Side-chain changes in an antibody Fv against a DUF2190 family protein

The target is a DUF2190 family protein from Vibrionaceae: MRLLATNENLTLTAPSGGVQYGVPLKMGVVLVIPAMTVAEGQPFTGEVQGVFVGFPLKDGDTPNYAGEYAYFDSAASEFTLTKLTAPDDKPVGAFITEHETQALYVPGIL

The starting Fv, with its heavy chain (HC) and light chain (LC) each numbered sequentially, is: VH: QVQLVQSGAEVKKPGASVKVSCKASGYNFIDDVINWMRQAPGQGLEWMGWILPYFDLTTYADKFQGRVTFTLDTSISTAYMELSRLRSDDTAVYYCARLEEETRTYALDYWGQGTLVTVSS VL: DVVMTQSPLSLPVTLGQPASISCRSSQSLLHANGKNLLHWYLQKPGQSPQLLIYLASNRASGVPDRFSGSGSGTDFTLKISRVEAEDVGVYYCMQSIQLPYTFGQGTKLEIK

Predicted starting complex, target first:
């Protein structure tokens, strides 16, 4: 997963297992895309909004990129079209087309 | 059970703006996408764009970009379409419709009753 | 933009006769999920459009079984096995494979 367009980011503390550049995770209810790789307990910059490409998508899911709600399966660490149950029951963004590129829009702010 | 109820007909002069409301009931308003279409007298249907209520995220058809704005009031499950700098060729019936997200059909399953906007000098 | 072309544009039918409406798209409507993103709507006189058929061949809830849809890719057909008086109106096909969503010109069905 990589940033297609820049937006606001946060300085966060890496959870158990650390974080890896471009590998999305939930920290509580917040979807975070790390901008760097760091070990557990270290500070890192996390993207919390933007337009992204190269994101992990659930096998068999085929978004039309026409504004479908996107959900993040925190257990599988992947995005899906499928509405999930708690704690992942709220959408995290939308599958869209930006400048003719199929992308994931993450609006940020919970 | 699903219903979309639109505001009443409007008569406007060229250069004015119009704001059409679309009140949803019978489903959770934030779960599905609201689309806007129009139909000029004796003509076919034209898609104007959509809004994702959960994120207040809009997409406008290029033809309307810069003149149309979609907004929401989620407390009353209502979507709005505002069209500015009206011209006589904007005379049409304006429809809201729900894009069904639950089964991912990409179909517009329920439509509002339509709002006639007449632009005349 | 995907151009949707319907034929005929006017369809007078004797009550109880079958009717058939064609819809052709300028691009394939077959999505990677194996489904055709083509839908049919009926606009009865003085009413808003209502969904008849979604994904080329599935009847919407409450739609009588005399309506059927078929086709794939760029060529689609709506059939009415026995036209009834309540079927009068304008029929539209719509594609949702890409933005902007586009409609056919409409087919006006009338009882002759």
């Amino acid at each position: 997963m990589r940033l297609l367009a820049t937006n606001e980011n946060l300085t966060l503390t890496a959870p158990s297992g650390g974080v890896q550049y471009g590998v999305p995770l939930k920290m509580g209810v917040v979807l975070v895309i790390p901008a760097m790789t760091v070990a557990e307990g270290q500070p890192f910059t996390g993207e919390v909004q933007g337009v992204f490409v190269g994101f992990p998508l659930k096998d068999g899911d085929t978004p039309n990129y026409a504004g479908e709600y996107a959900y993040f399966d925190s257990a599988a660490s992947e995005f899906t079209l499928t509405k999930l149950t708690a704690p992942d029951d709220k959408p995290v963004g939308a599958f869209i087309t930006e400048h003719e590129t199929q992308a994931l829009y993450v609006p940020g702010i919970l | 059970q699903v219903q979309l109820v639109q505001s009443g007909a409007e008569v406007k002069k060229p250069g004015a703006s119009v704001k059409v409301s679309c009140k949803a009931s019978g489903y959770n308003f934030i779960d599905d996408v609201i689309n806007w279409m129009r139909q000029a007298p004796g003509q076919g249907l034209e898609w104007m764009g959509w809004i994702l209520p959960y994120f207040d995220l809009t997409t406008y058809a290029d033809k309307f970009q810069g003149r149309v704005t979609f907004t929401l009031d989620t407390s009353i499950s209502t979507a709005y379409m505002e069209l500015s700098r009206l011209r006589s060729d904007d005379t049409a019936v304006y429809y809201c419709a729900r894009l069904e997200e639950e089964t991912r059909t990409y179909a517009l399953d329920y439509w509002g009753q339509g709002t006639l906007v007449t632009v005349s000098s | 933009d995907v151009v949707m072309t319907q034929s005929p544009l006017s369809l007078p039918v004797t009550l109880g006769q079958p009717a058939s409406i064609s819809c052709r798209s300028s691009q394939s409507l077959l999505h990677a999920n194996g489904k055709n993103l083509l839908h049919w709507y009926l606009q009865k006189p003085g009413q808003s459009p209502q969904l008849l058929i979604y994904l080329a061949s599935n009847r919407a809830s409450g739609v009588p079984d005399r309506f059927s849809g078929s086709g794939s890719g760029t060529d689609f057909t709506l059939k009415i096995s026995r036209v009834e008086a309540e079927d009068v109106g304008v029929y539209y096909c719509m594609q949702s494979i890409q933005l902007p969503y586009t409609f056919g010109q409409g087919t006006k069905l009338e009882i002759k």

All structures and effects here are computed, not measured, and come from assessing a predicted interface.

The first mutant, HC Glu101Leu + LC Asn33Ser, is predicted to stabilize the complex greatly and becomes the current lead. In CDR-H3, HC Glu101 rests against target Tyr69, whereas leucine contacts both target Glu68 and Tyr69. Removing a negative charge beside an acidic residue plausibly helps. LC position 33, in CDR-L1, only grazes target Thr62 with either side chain. Neighboring hydrogen bonds also rearrange, and the gain cannot be assigned to either change alone.

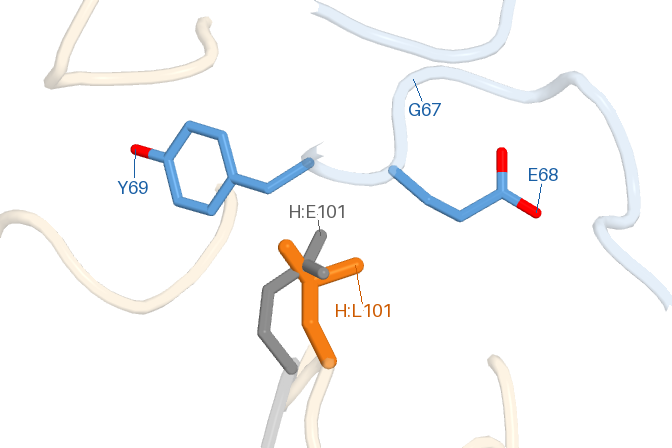
HC Glu101Leu, with the old side chain in gray, the new one in orange, and target Gly67, Glu68 and Tyr69 in blue. In every panel, a dashed line is a polar contact in that particular model; some don't hold up in repeat predictions, and the text doesn't count them.

HC Val33Tyr + HC Phe55Leu is predicted to destabilize the complex severely relative to the current lead. HC Val33, in CDR-H1, lightly touches target Gly67, while HC Phe55, in CDR-H2, lies on a largely nonpolar patch of target Tyr69, Pro91, Val92, Gly93, Pro107 and Leu110. The mutant cannot be placed reliably on the target. Tyrosine may crowd the first site, or leucine may cover too little of the second.

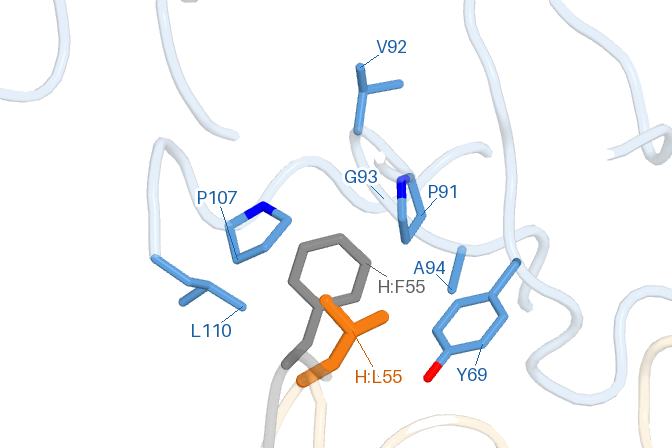
HC Phe55Leu beside target Tyr69, Pro91, Val92, Gly93, Pro107 and Leu110.

For HC Phe55Ala, the prediction is a less stable complex. Alanine gives up the whole patch covered by the phenyl ring, and the Fv shifts so that the new residue meets target Tyr105. Some contacts form elsewhere, but the salt bridge between HC Asp31 and target Lys83 breaks. The large ring therefore seems both to bury nonpolar surface and to hold the Fv in position.

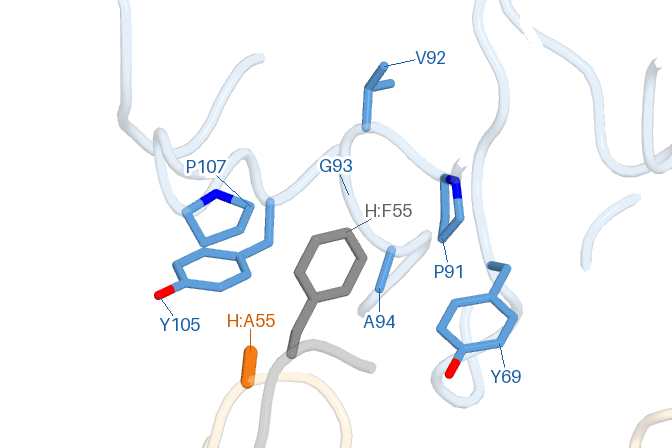
HC Phe55Ala with target Tyr69, Pro91, Val92, Tyr105 and Pro107.

Combining HC Val33Leu + LC Ser96Glu strongly destabilizes the modelled complex. Leucine merely trades a faint contact with target Gly67 for one with Ala66. In CDR-L3, LC Ser96 makes a backbone hydrogen bond to target Asn64, while glutamate finds no lasting partner. HC Leu101 also loses its packing against target Tyr69. A larger side chain can disturb even a backbone bond by moving its loop, although either change could be responsible here.

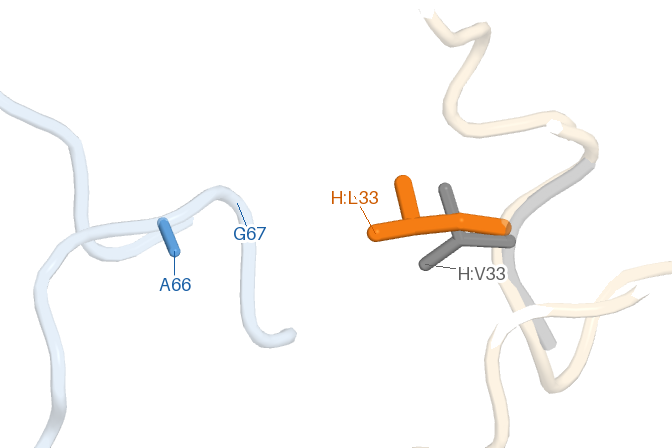
HC Val33Leu near target Ala66 and Gly67.

A large destabilization is predicted for LC Ser33Asn + LC Ser96Arg. No dependable arrangement of the complex emerges, so the fate of the bond from LC position 96 to target Asn64 is unknown. The starting Fv forms a defined interface with LC Asn33, which casts more suspicion on the arginine. Together with the glutamate mutant, this suggests that long, charged residues suit LC position 96 poorly, though neither is tested alone.

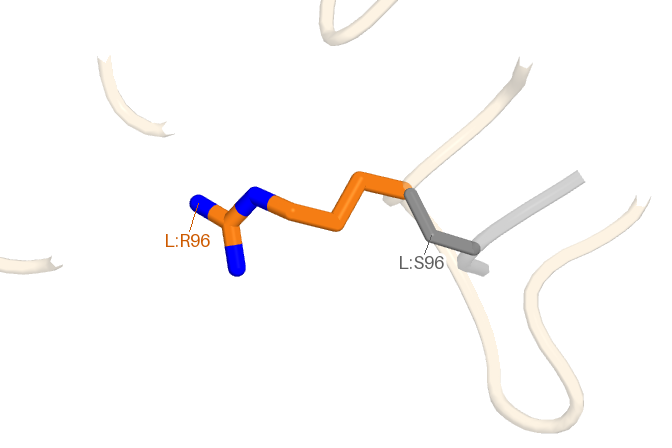
LC Ser96Arg, with no target residue near enough to be drawn.

LC Ile97His is predicted to destabilize the complex. The backbone of this CDR-L3 isoleucine hydrogen-bonds to target Asn64, which histidine only brushes. Across the interface, HC Tyr54 loses contact with target Lys90. The rigid imidazole ring may sit awkwardly in the loop and alter how the Fv settles.

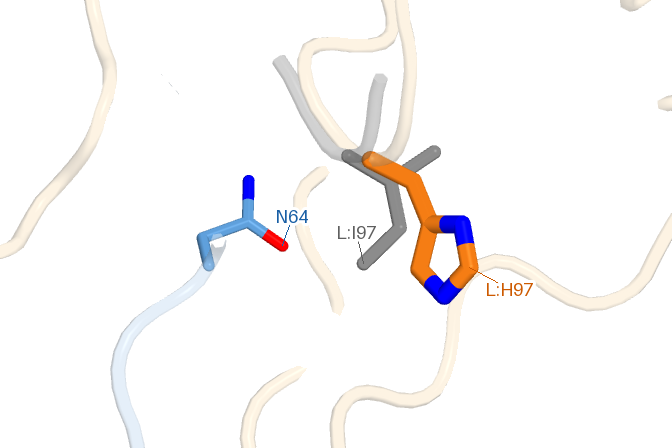
LC Ile97His next to target Asn64.

With HC Tyr54Arg, the computed stability of the complex falls. This CDR-H2 tyrosine lies against target Tyr69, Lys90, Pro91 and Leu110, and its backbone hydrogen-bonds to target Tyr69. Arginine keeps only the packing with target Tyr69 and Pro91, and the HC Asp31 salt bridge disappears. A flat ring probably covers this surface better than a flexible chain that brings positive charge near target Lys90.

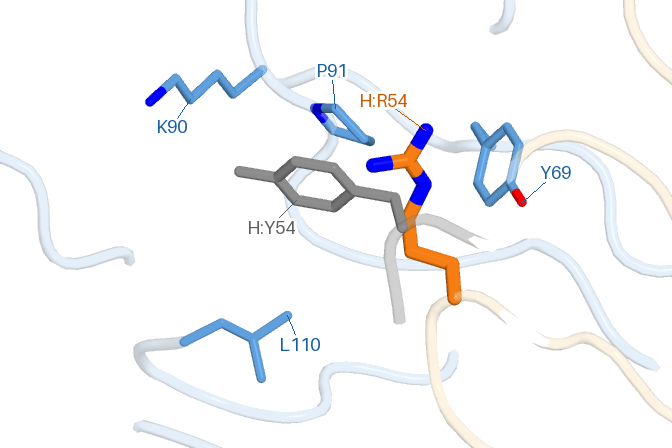
HC Tyr54Arg among target Tyr69, Lys90, Pro91 and Leu110.

The change HC Leu101Tyr is expected to destabilize the complex. Tyrosine still contacts target Glu68 and adds a hydrogen bond to the backbone of target Tyr69, but no longer packs against that residue. LC Ala32 also loses its packing with target Thr62. Of glutamate, leucine and tyrosine, only leucine packs against both target Glu68 and Tyr69, so a compact nonpolar fit may be worth more than the added bond.

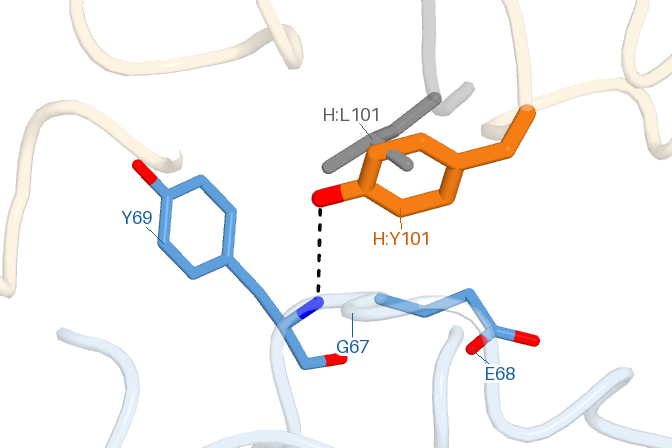
HC Leu101Tyr alongside target Gly67, Glu68 and Tyr69.

HC Tyr54Arg + LC Ala32Ser lowers the predicted stability of the complex. Arginine now hydrogen-bonds to target Tyr69 and lies against it, but leaves target Lys90, Pro91 and Leu110. In CDR-L1, serine only skims target Thr62, where alanine sits closely. The outcome resembles that of the arginine alone, so serine offers no evident rescue.

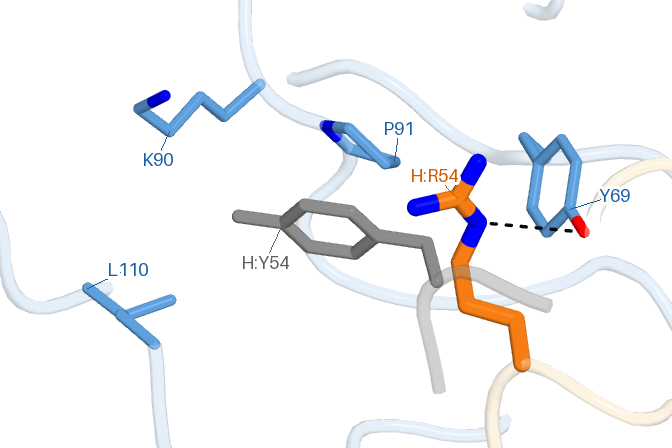
HC Tyr54Arg in the double mutant, with target Tyr69, Lys90, Pro91 and Leu110.

HC Tyr106Trp is predicted to stabilize the complex and is carried into the current lead. At this CDR-H3 position, both rings pack against target Asn64 and Glu68 and hydrogen-bond to the latter. The differences lie nearby: LC His31 gains a hydrogen bond to the backbone of target Pro63, LC Leu99 meets target Ala66, and LC Ile97 loses its bond to target Asn64. The broader indole may improve the seating of the light chain while still supplying a hydrogen-bond donor.

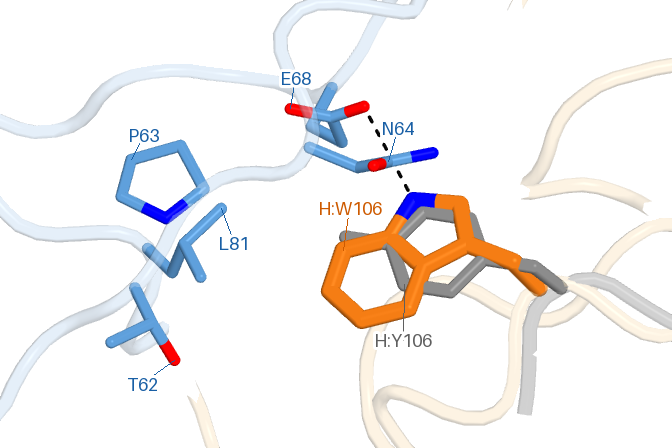
HC Tyr106Trp with target Thr62, Pro63, Asn64, Glu68 and Leu81.

Introducing HC Arg104Trp sharply destabilizes the predicted complex. In the current lead, this CDR-H3 arginine forms a salt bridge with target Asp61, lies along Leu81 and hydrogen-bonds to Thr82. Tryptophan packs against target Leu81 and Thr82 but makes neither polar interaction, and the LC Leu99 contact is lost too. Bulk apparently cannot replace charge pairing and hydrogen bonding here.

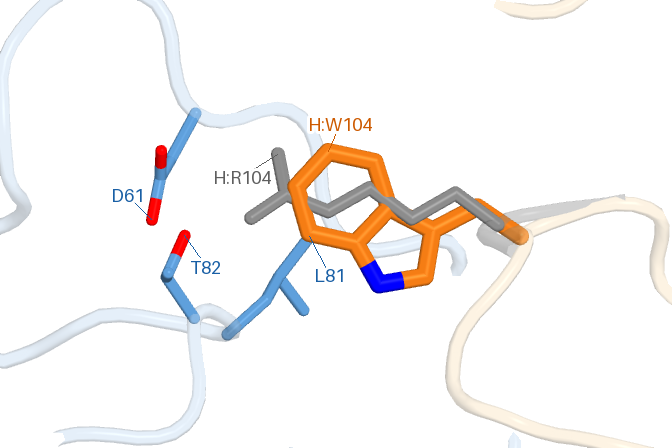
HC Arg104Trp beside target Asp61, Leu81 and Thr82.

The mutant HC Leu57Trp is predicted to make the complex much less stable. Leucine at this CDR-H2 position rests on target Tyr105. With tryptophan, the placement of the Fv is too uncertain for contacts to explain the result. One possibility is that the indole is too large for the available space.

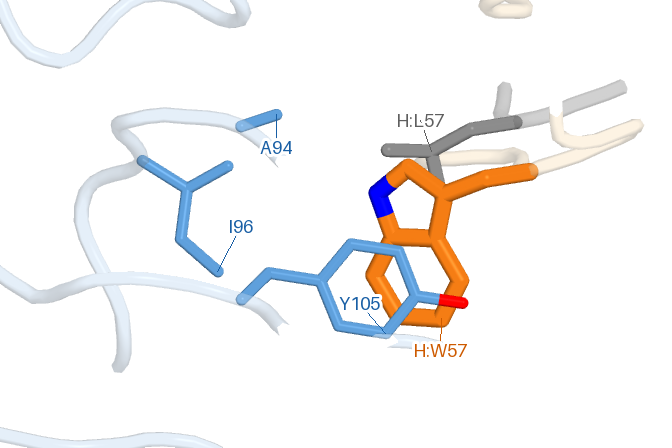
HC Leu57Trp near target Ala94, Ile96 and Tyr105.

LC Ile97Ser leaves predicted stability essentially unchanged, and the current lead keeps isoleucine. With the backbone hydrogen bond already absent, both residues make only glancing contact with target Asn64. This side chain seems to contribute little directly, although the histidine result, obtained in an earlier lead, warns that not every shape is tolerated.

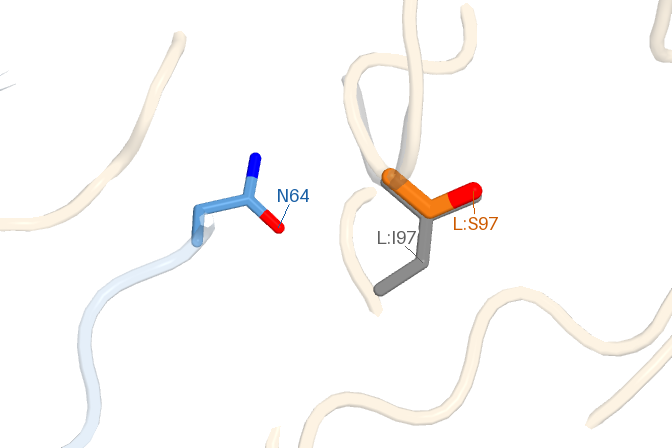
LC Ile97Ser next to target Asn64.

For HC Phe55Asp + HC Trp106Val, the computed effect is a severe destabilization. The mutant has no trustworthy bound structure, so any explanation rests on the old contacts. Aspartate would put a charge on the nonpolar patch around target Pro91, and valine has no side-chain donor for target Glu68. Either or both could account for the loss.

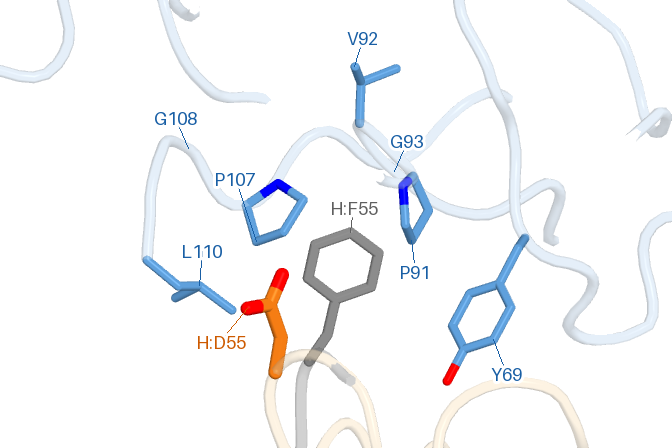
HC Phe55Asp laid onto the pose of the current lead, with target Tyr69, Pro91, Val92, Pro107 and Leu110.

HC Trp50Tyr is predicted to stabilize the complex and joins the current lead. In CDR-H2, tryptophan covers target Ala66 and Gly67 and hydrogen-bonds to the backbone of that alanine. Tyrosine keeps the packing without the bond. The contacts do not explain the gain, though a smaller ring may fit more easily against these small residues.

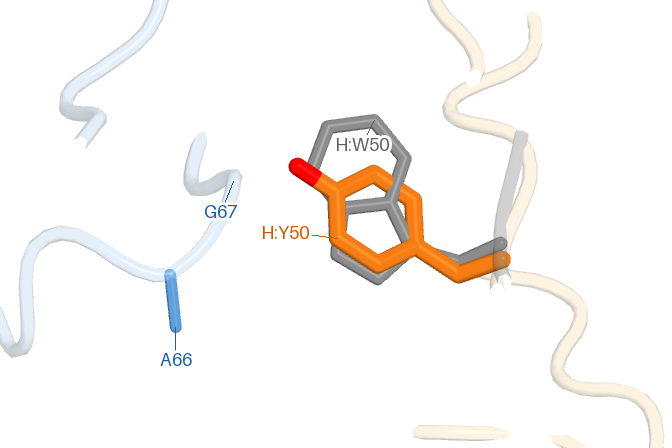
HC Trp50Tyr against target Ala66 and Gly67.

The best design overall carries HC Trp50Tyr + HC Glu101Leu + HC Tyr106Trp + LC Asn33Ser. Its interface is modelled with confidence, and its complex is predicted to be far more stable than that of the starting Fv.

Its sequence is: VH: QVQLVQSGAEVKKPGASVKVSCKASGYNFIDDVINWMRQAPGQGLEWMGYILPYFDLTTYADKFQGRVTFTLDTSISTAYMELSRLRSDDTAVYYCARLELETRTWALDYWGQGTLVTVSS VL: DVVMTQSPLSLPVTLGQPASISCRSSQSLLHASGKNLLHWYLQKPGQSPQLLIYLASNRASGVPDRFSGSGSGTDFTLKISRVEAEDVGVYYCMQSIQLPYTFGQGTKLEIK

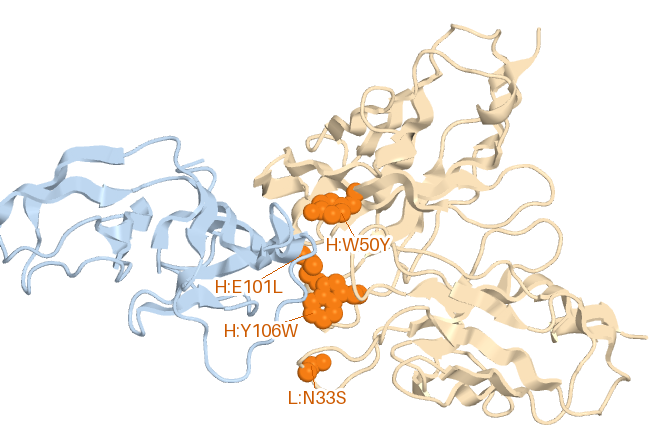
The whole final complex, with the target in pale blue, the Fv in pale orange and side chains that differ from the start as orange spheres.

Against this target, the predictions favor a binder that surrounds target Tyr69 and covers the nonpolar surface around Pro91 and Leu110. Aromatic rings at HC positions 54 and 55 provide that cover, supported by moderately sized leucines at HC 101, against target Glu68 and Tyr69, and at HC 57, against target Tyr105. The preferred ring depends on the site: tryptophan is favored over tyrosine at HC 106, and the reverse holds at HC 50.

Around this core, the favored design pairs HC Arg104 with target Asp61 and HC Asp31 with target Lys83, and keeps a small serine at LC 96 beside target Asn64. The predictions argue against small or charged replacements for the rings at HC 54 and 55, and against tyrosine at HC 101, tryptophan at HC 57 or 104, and histidine at LC 97. Larger residues at HC 33 and long, charged ones at LC 96 also look unfavorable, though that evidence comes only from double mutants.